Mutating a nanobody against ribosomal protein bS6

The starting design was a nanobody modelled against small ribosomal subunit protein bS6 from Candidatus Amesbacteria. Residues are numbered sequentially along each chain, not by an antibody scheme.

Target: MTNKYDLTLVLNAEVKDEVKDKFVDKTEKVLKALDGSVVRTQDMGRKQLAYKIKNQSEGIYLNMQLEMPAASVIQLDKKLSVDKEVLRYLLVKVSE

Starting nanobody: EVQLVESGGGLVQAGGSLRLSCVASGIVDGLNIAAWYRQPPGNERDWVATIFEEGTAYADSVKGRFTVSRDNAKNTLYLQMNSLEPEDTATYYCWDNDHKIWGQGTLVTVSS

Predicted complex (target, then binder):
Amino acid sequence: MTNKYDLTLVLNAEVKDEVKDKFVDKTEKVLKALDGSVVRTQDMGRKQLAYKIKNQSEGIYLNMQLEMPAASVIQLDKKLSVDKEVLRYLLVKVSE
Amino acid sequence: EVQLVESGGGLVQAGGSLRLSCVASGIVDGLNIAAWYRQPPGNERDWVATIFEEGTAYADSVKGRFTVSRDNAKNTLYLQMNSLEPEDTATYYCWDNDHKIWGQGTLVTVSS
């Protein structure tokens, strides 16, 4: 049984544009391996941060709509929490 | 107890404005990382806006019309909604990521 999740991300702005596309592709593969999928991605672009995160003053903002089994959420959360390109993330269950 | 209470919803004509509030009661340090979602009638809950300590982000459908903000002294999250369209009709929910809780929702109806 899959649930719907919403993922908001702030990525390292020091990366090249192609690395952002690779991050999205990697995330799609991770979700597929977790019996889920990325339903939609909204790229909100590069934005100035009000405070520095890991000594960076800008970030790249993304929002993704995800589907996956509840059991897979812990694994995704763990992968995001250790990803060096991810400065901040918000993983919210939106179904039910 | 810890609760989020949304308010400010109602009936408004297209082109109008509303300001929603989400008050965290019983929470000392809530709504630092927070979001607004909306559920149109008969549909699923959709992302509207997110606020981090470092900045804000908006869904494409509301960008330029809606503004999320926070008053830390009042422990309150706001959503200023301008240039409202009938497609904005939904129950609006706030989410406190710090405590992983939803509010009860406030209904916004936009008539043409």
């Amino acid at each position: 049984m899959t649930n719907k999740y919403d993922l908001t991300l702030v990525l390292n702005a020091e990366v090249k544009d192609e690395v952002k596309d690779k991050f999205v592709d990697k995330t799609e593969k991770v979700l597929k391996a977790l019996d889920g999928s990325v339903v939609r991605t909204q790229d909100m672009g590069r934005k100035q941060l009000a405070y520095k995160i890991k000594n960076q003053s800008e970030g790249i903002y993304l929002n993704m709509q995800l589907e996956m089994p509840a059991a897979s959420v812990i694994q995704l959360d763990k992968k995001l929490s250790v990803d060096k390109e991810v400065l901040r993330y918000l993983l919210v269950k939106v179904s039910e | 107890e810890v609760q989020l209470v949304e308010s400010g919803g109602g009936l408004v004509q297209a082109g109008g404005s509303l300001r929603l509030s989400c008050v965290a009661s019983g929470i000392v340090d809530g709504l630092n990382i927070a979001a607004w979602y909306r559920q149109p009638p008969g549909n699923e809950r959709d992302w509207v806006a997110t606020i981090f300590e470092e900045g804000t982000a908006y869904a494409d459908s509301v960008k330029g019309r809606f503004t999320v903000s926070r008053d830390n002294a009042k422990n309150t999250l706001y959503l200023q909604m301008n240039s409202l369209e009938p497609e904005d009709t939904a129950t609006y929910y706030c989410w406190d990521n710090d405590h992983k809780i939803w509010g009860q929702g406030t209904l916004v109806t936009v008539s043409s």

The nanobody lay across the target's strands. Its framework residues Tyr37 and Trp102 covered target Val92 and Val94, Tyr37 and Trp47 met target Asp6, and Glu44 formed a salt bridge with target Lys4. CDR1 and CDR3 converged on target Leu90, while CDR2 reached target Tyr61, Arg88 and the loop around Ala50. All structures and outcomes here were computed, not measured. Each variant was built on, and compared with, the best design so far, called the incumbent.

The first variant, A57Y/W95L, was predicted to bind far worse. Ala57 in CDR2 had rested against target Met44 and Tyr61, and Trp95 in CDR3 against target Val92. The variant could not be placed reliably, so crowding by tyrosine and loss of the tryptophan surface both remained possible causes.

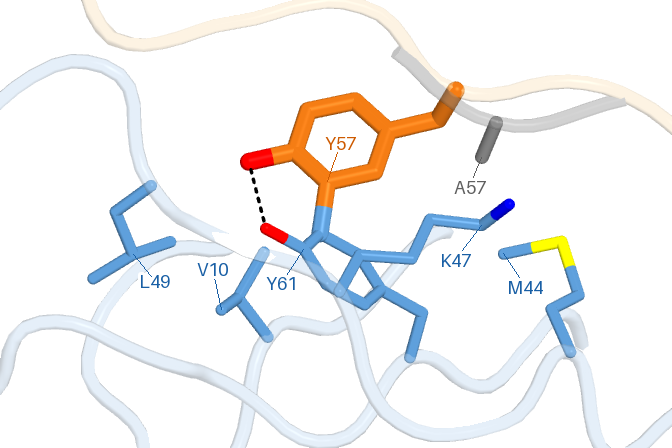
A57Y near target Met44, Lys47 and Tyr61, with the old side chain in gray, the new one in orange and target residues in blue. Here and below, any dashes link polar atoms that lie close in one sampled model; only those that persist from model to model count as bonds in the text.

A35G/N97G reduced predicted binding. Ala35 in CDR1 had grazed target Leu90, and Asn97 in CDR3 had leaned on it. Gly35 lost touch and Gly97 hardly reached it, although the nanobody's Trp95 gained contact there. Removing both side chains may have left the leucine less well covered and the loops more flexible.

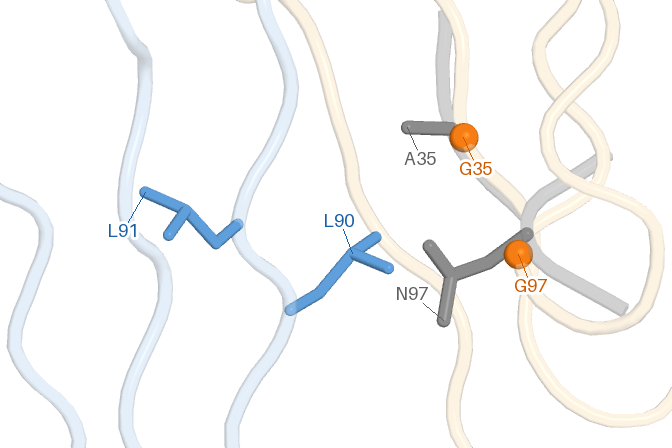
A35G/N97G beside target Leu90 and Leu91.

With A35S alone, computed binding went down. Serine skimmed target Leu90 just as alanine had, so the contacts offered no explanation. A hydroxyl may be unwelcome in these nonpolar surroundings.

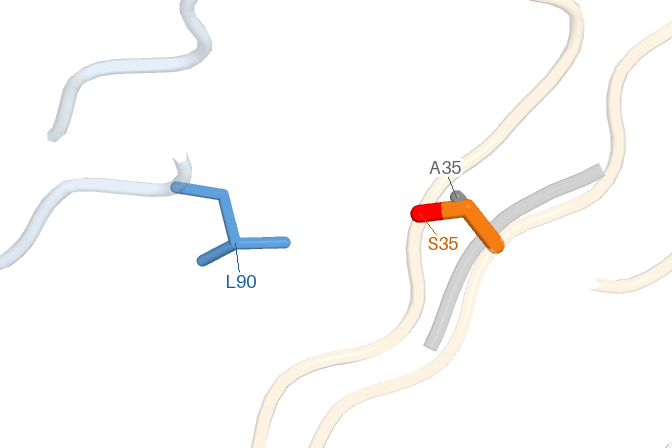
A35S beside target Leu90.

E53Q/A57V, both in CDR2, improved predicted binding and became the incumbent. Gln53, like the glutamate, stayed at the fringe of the target loop, while Val57 kept alanine's contacts with target Met44 and Tyr61. The nanobody's Phe52 gained target Tyr89, and Asp60 lost a backbone hydrogen bond to target Gln42. Valine may have filled its space better, but removing the charge at 53 could also have contributed.

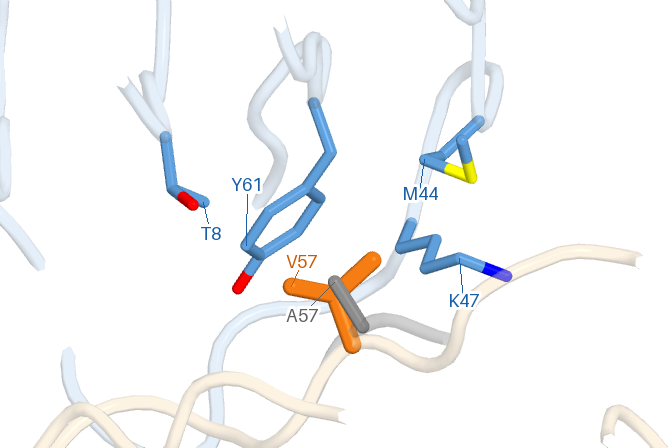
A57V among target Thr8, Met44, Lys47 and Tyr61.

Predicted affinity decreased sharply with A34Y/T50N. In CDR2, Asn50 preserved threonine's hydrogen bond to target Thr8 and its contact with target Leu90. In CDR1, Tyr34 lost alanine's faint contact with that leucine, and the nanobody's Phe52 slipped from target Arg88 and Tyr89. The bulky tyrosine may have displaced neighboring loops, though its effect was not isolated.

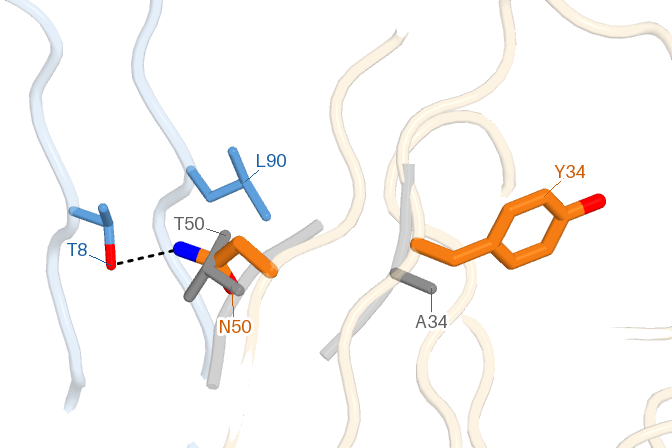
A34Y/T50N near target Thr8 and Leu90.

E54D/V57A was disfavored by the calculation. Asp54 kept the salt bridge to target Arg88 and the backbone bond to target Ala50, but the shorter side chain no longer reached target Leu49 or Ile53. Ala57 retained valine's partners, while the nanobody's Thr50 lost target Thr8. Shortening both side chains probably loosened the fit of CDR2.

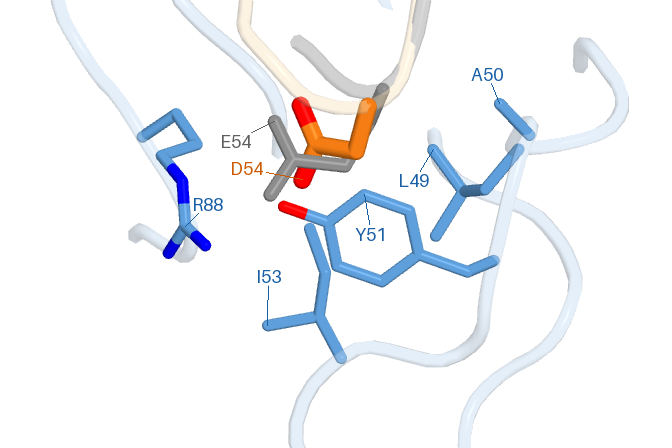
E54D beside target Leu49, Ala50, Tyr51, Ile53 and Arg88.

T50I was predicted to bind worse. Isoleucine still touched target Thr8 and Leu90 but could not make threonine's hydrogen bond to Thr8. The nanobody's Trp47 also left target Asp6, and its Asp46 came close to that like charge. Either the missing bond or this shift could have been responsible.

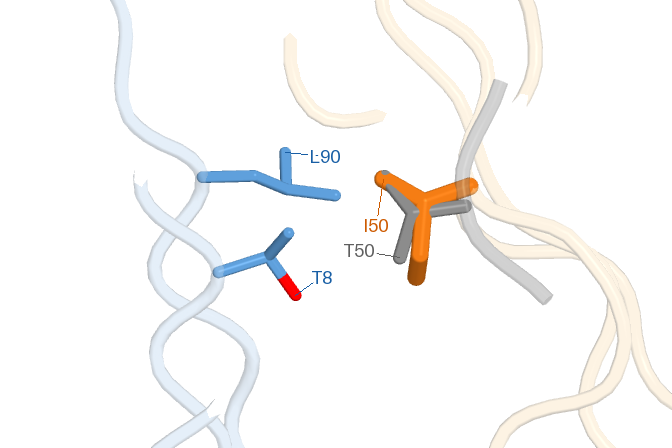
T50I against target Thr8 and Leu90.

G55D increased predicted affinity and was carried forward. Gly55 in CDR2 had only brushed target Tyr61, whereas aspartate lay against target Leu49 and Ala50 and hydrogen-bonded to the Ala50 backbone. The nanobody's Thr56 gained a backbone bond to target Lys47, while Glu54 gave up its Ala50 bond and its contacts with target Leu49 and Ile53. The short polar side chain seemed to offer a better hold on the loop.

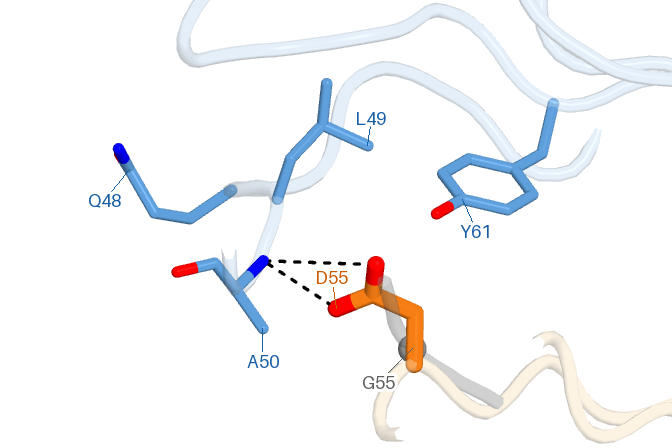
G55D beside target Gln48, Leu49, Ala50 and Tyr61.

The calculation favored I33F/A34S in CDR1, making it the new incumbent. Ile33 had lain against target Leu90 alone, but phenylalanine spread across Arg88, Tyr89 and Leu90. Ser34 made no lasting contact. The nanobody's Asn32 gained a hydrogen bond to target Tyr51 and Arg45 a backbone bond to target Val94, while Phe52 withdrew from target Thr8, Tyr89 and Leu90. The broad ring was a plausible source of the gain, although serine may have helped shape the loop.

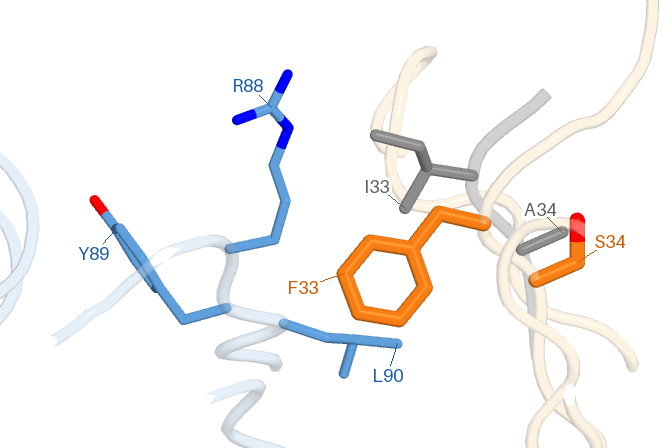
I33F/A34S beside target Arg88, Tyr89 and Leu90.

F52Y greatly reduced predicted binding. Phe52 in CDR2 had nestled among target Val10, Leu49, Ile53, Tyr61 and Arg88. Tyrosine hydrogen-bonded to Arg88 but lost Val10, Leu49 and Tyr61, suggesting that this largely nonpolar pocket could not accommodate the hydroxyl without displacing the ring.

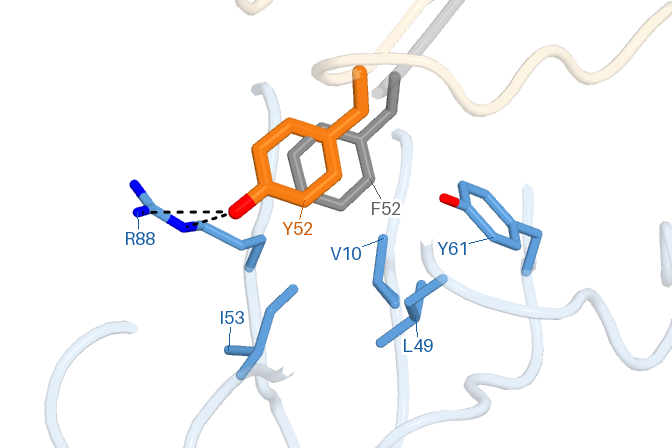
F52Y among target Val10, Leu49, Ile53, Tyr61 and Arg88.

Computed binding fell steeply with A35I. Alanine had sat at the edge of target Leu90, and with isoleucine no dependable complex emerged. Together with the glycine and serine variants, this suggested a tight site suited to a methyl group.

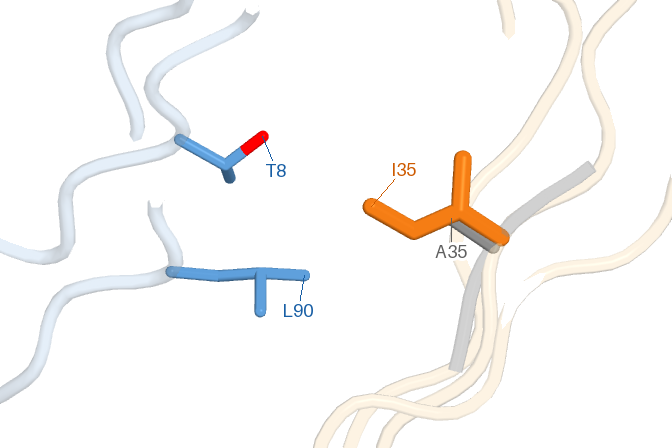
A35I near target Thr8 and Leu90.

N32L lowered predicted affinity. Leucine in this CDR1 position still touched target Tyr51 but lacked asparagine's hydrogen bond, and the neighboring Phe33 came away from target Tyr89 and Leu90. The polar link may have helped position the loop.

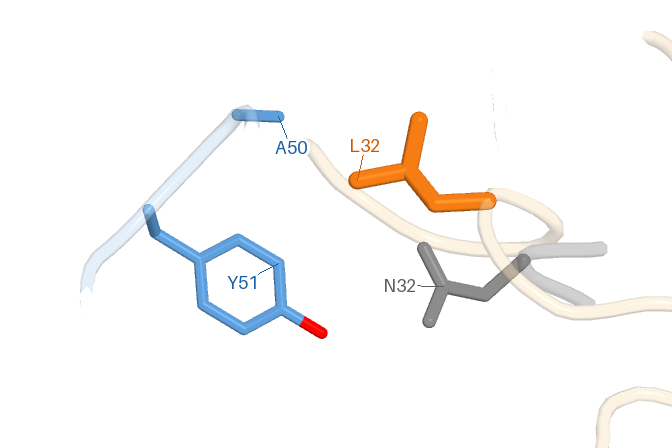
N32L beside target Ala50 and Tyr51.

N32R/N97S was also predicted to bind worse. Arg32 found no stable partner in place of target Tyr51. Ser97 lost asparagine's hydrogen bond to the target Tyr89 backbone and scarcely reached target Leu90, and the nanobody's Phe33 again left both residues. The asparagines apparently had the reach for these bonds, though their contributions were not separated here.

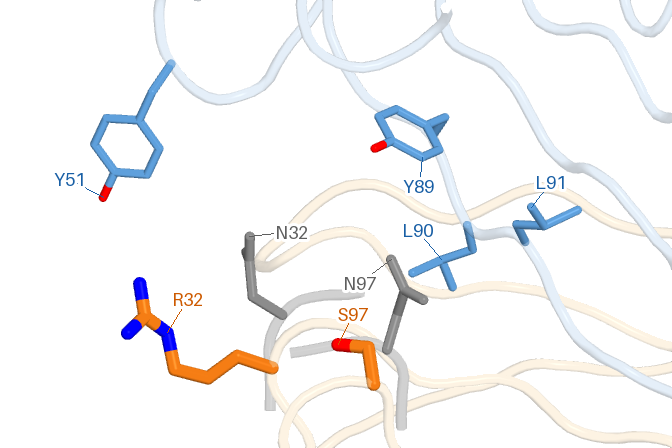
N32R/N97S near target Tyr51, Tyr89, Leu90 and Leu91.

E54Q/D55P was strongly disfavored by the calculation. Gln54 touched target Ala50 as glutamate had. In the incumbent, Asp55 now lay against target Lys47 and hydrogen-bonded to target Tyr61. Proline kept both neighbors and added target Leu49, but lost the bond. Its rigid backbone, or the removal of negative charges near a lysine, may have added to the cost.

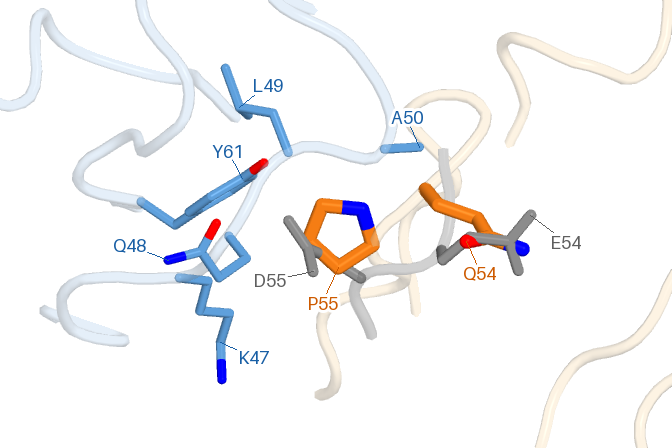
E54Q/D55P beside target Lys47, Leu49, Ala50 and Tyr61.

For F33M/N97I, predicted binding was much reduced. Phe33 had covered target Arg88 through Leu90, and Asn97 had bonded to the target Tyr89 backbone. The variant's placement was too uncertain to read contacts from, but it had given up both a flat ring and a hydrogen-bonding amide at the same patch.

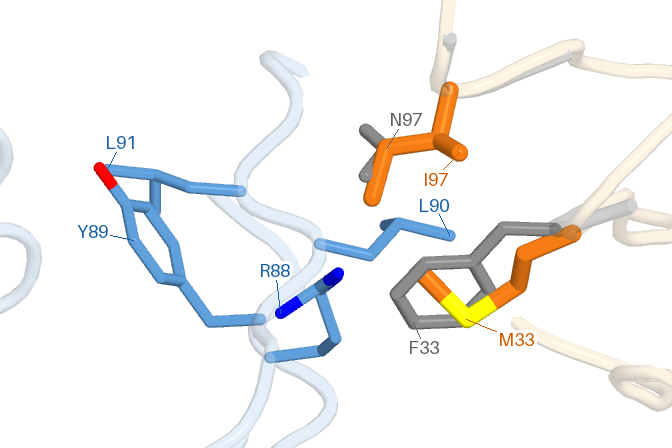
F33M/N97I, laid onto the incumbent's pose, beside target Arg88, Tyr89, Leu90 and Leu91.

D55W sent computed binding far down and yielded no trustworthy binding geometry. Tryptophan was probably too large for the spot beside target Lys47 and Tyr61, and unlikely to reproduce aspartate's hydrogen bond.

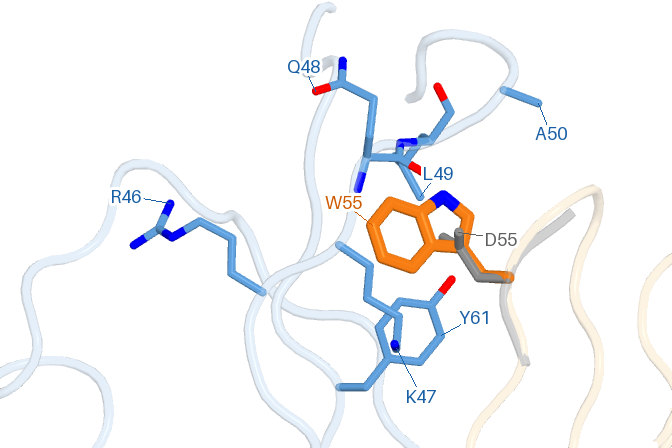
D55W, laid onto the incumbent's pose, near target Lys47, Leu49, Ala50 and Tyr61.

The best design overall carried I33F/A34S/E53Q/G55D/A57V. It was predicted to bind far better than the start, with a confidently modelled interface in which Gln53 had come to hydrogen-bond with the backbone of target Ala50 and Tyr51.

Final nanobody: EVQLVESGGGLVQAGGSLRLSCVASGIVDGLNFSAWYRQPPGNERDWVATIFQEDTVYADSVKGRFTVSRDNAKNTLYLQMNSLEPEDTATYYCWDNDHKIWGQGTLVTVSS

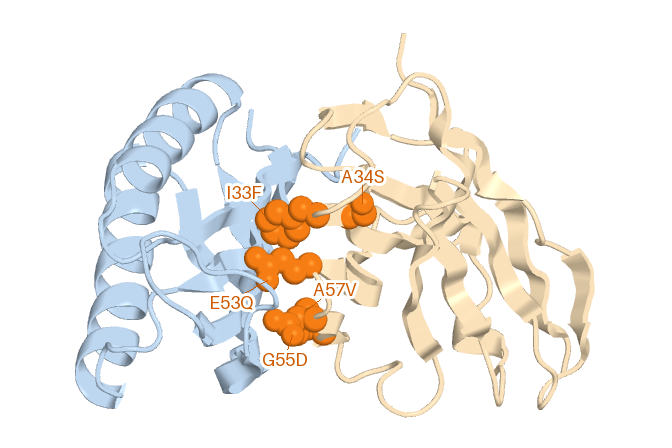
The final complex, with the target in pale blue, the nanobody in pale orange and the side chains that differ from the start as orange spheres.

Against this target, the predictions favored nonpolar packing bordered by well-placed hydrogen bonds. Nanobody Phe52 suited the pocket around target Val10, Leu49 and Tyr61. The best design also placed Phe33 over target Arg88 to Leu90 and a compact Val57 by target Met44, though each arrived with a second mutation. Modest polar side chains were preferred around these: Asn32 for target Tyr51, Thr50 near target Thr8, Asp55 by target Lys47 and Tyr61, and, judging from paired mutations, Gln53 for the target loop and Asn97 for the target Tyr89 backbone. Nanobody Tyr37, Glu44, Trp47, Trp95 and Trp102 held the strands around target Lys4, Asp6 and Val92 throughout the retained designs, but none was tested alone.

The predictions argued against a hydroxyl on the ring at nanobody position 52, departures from alanine at 35, great bulk at 55, and trading hydrogen-bonding side chains for purely hydrophobic ones at 32 or 50.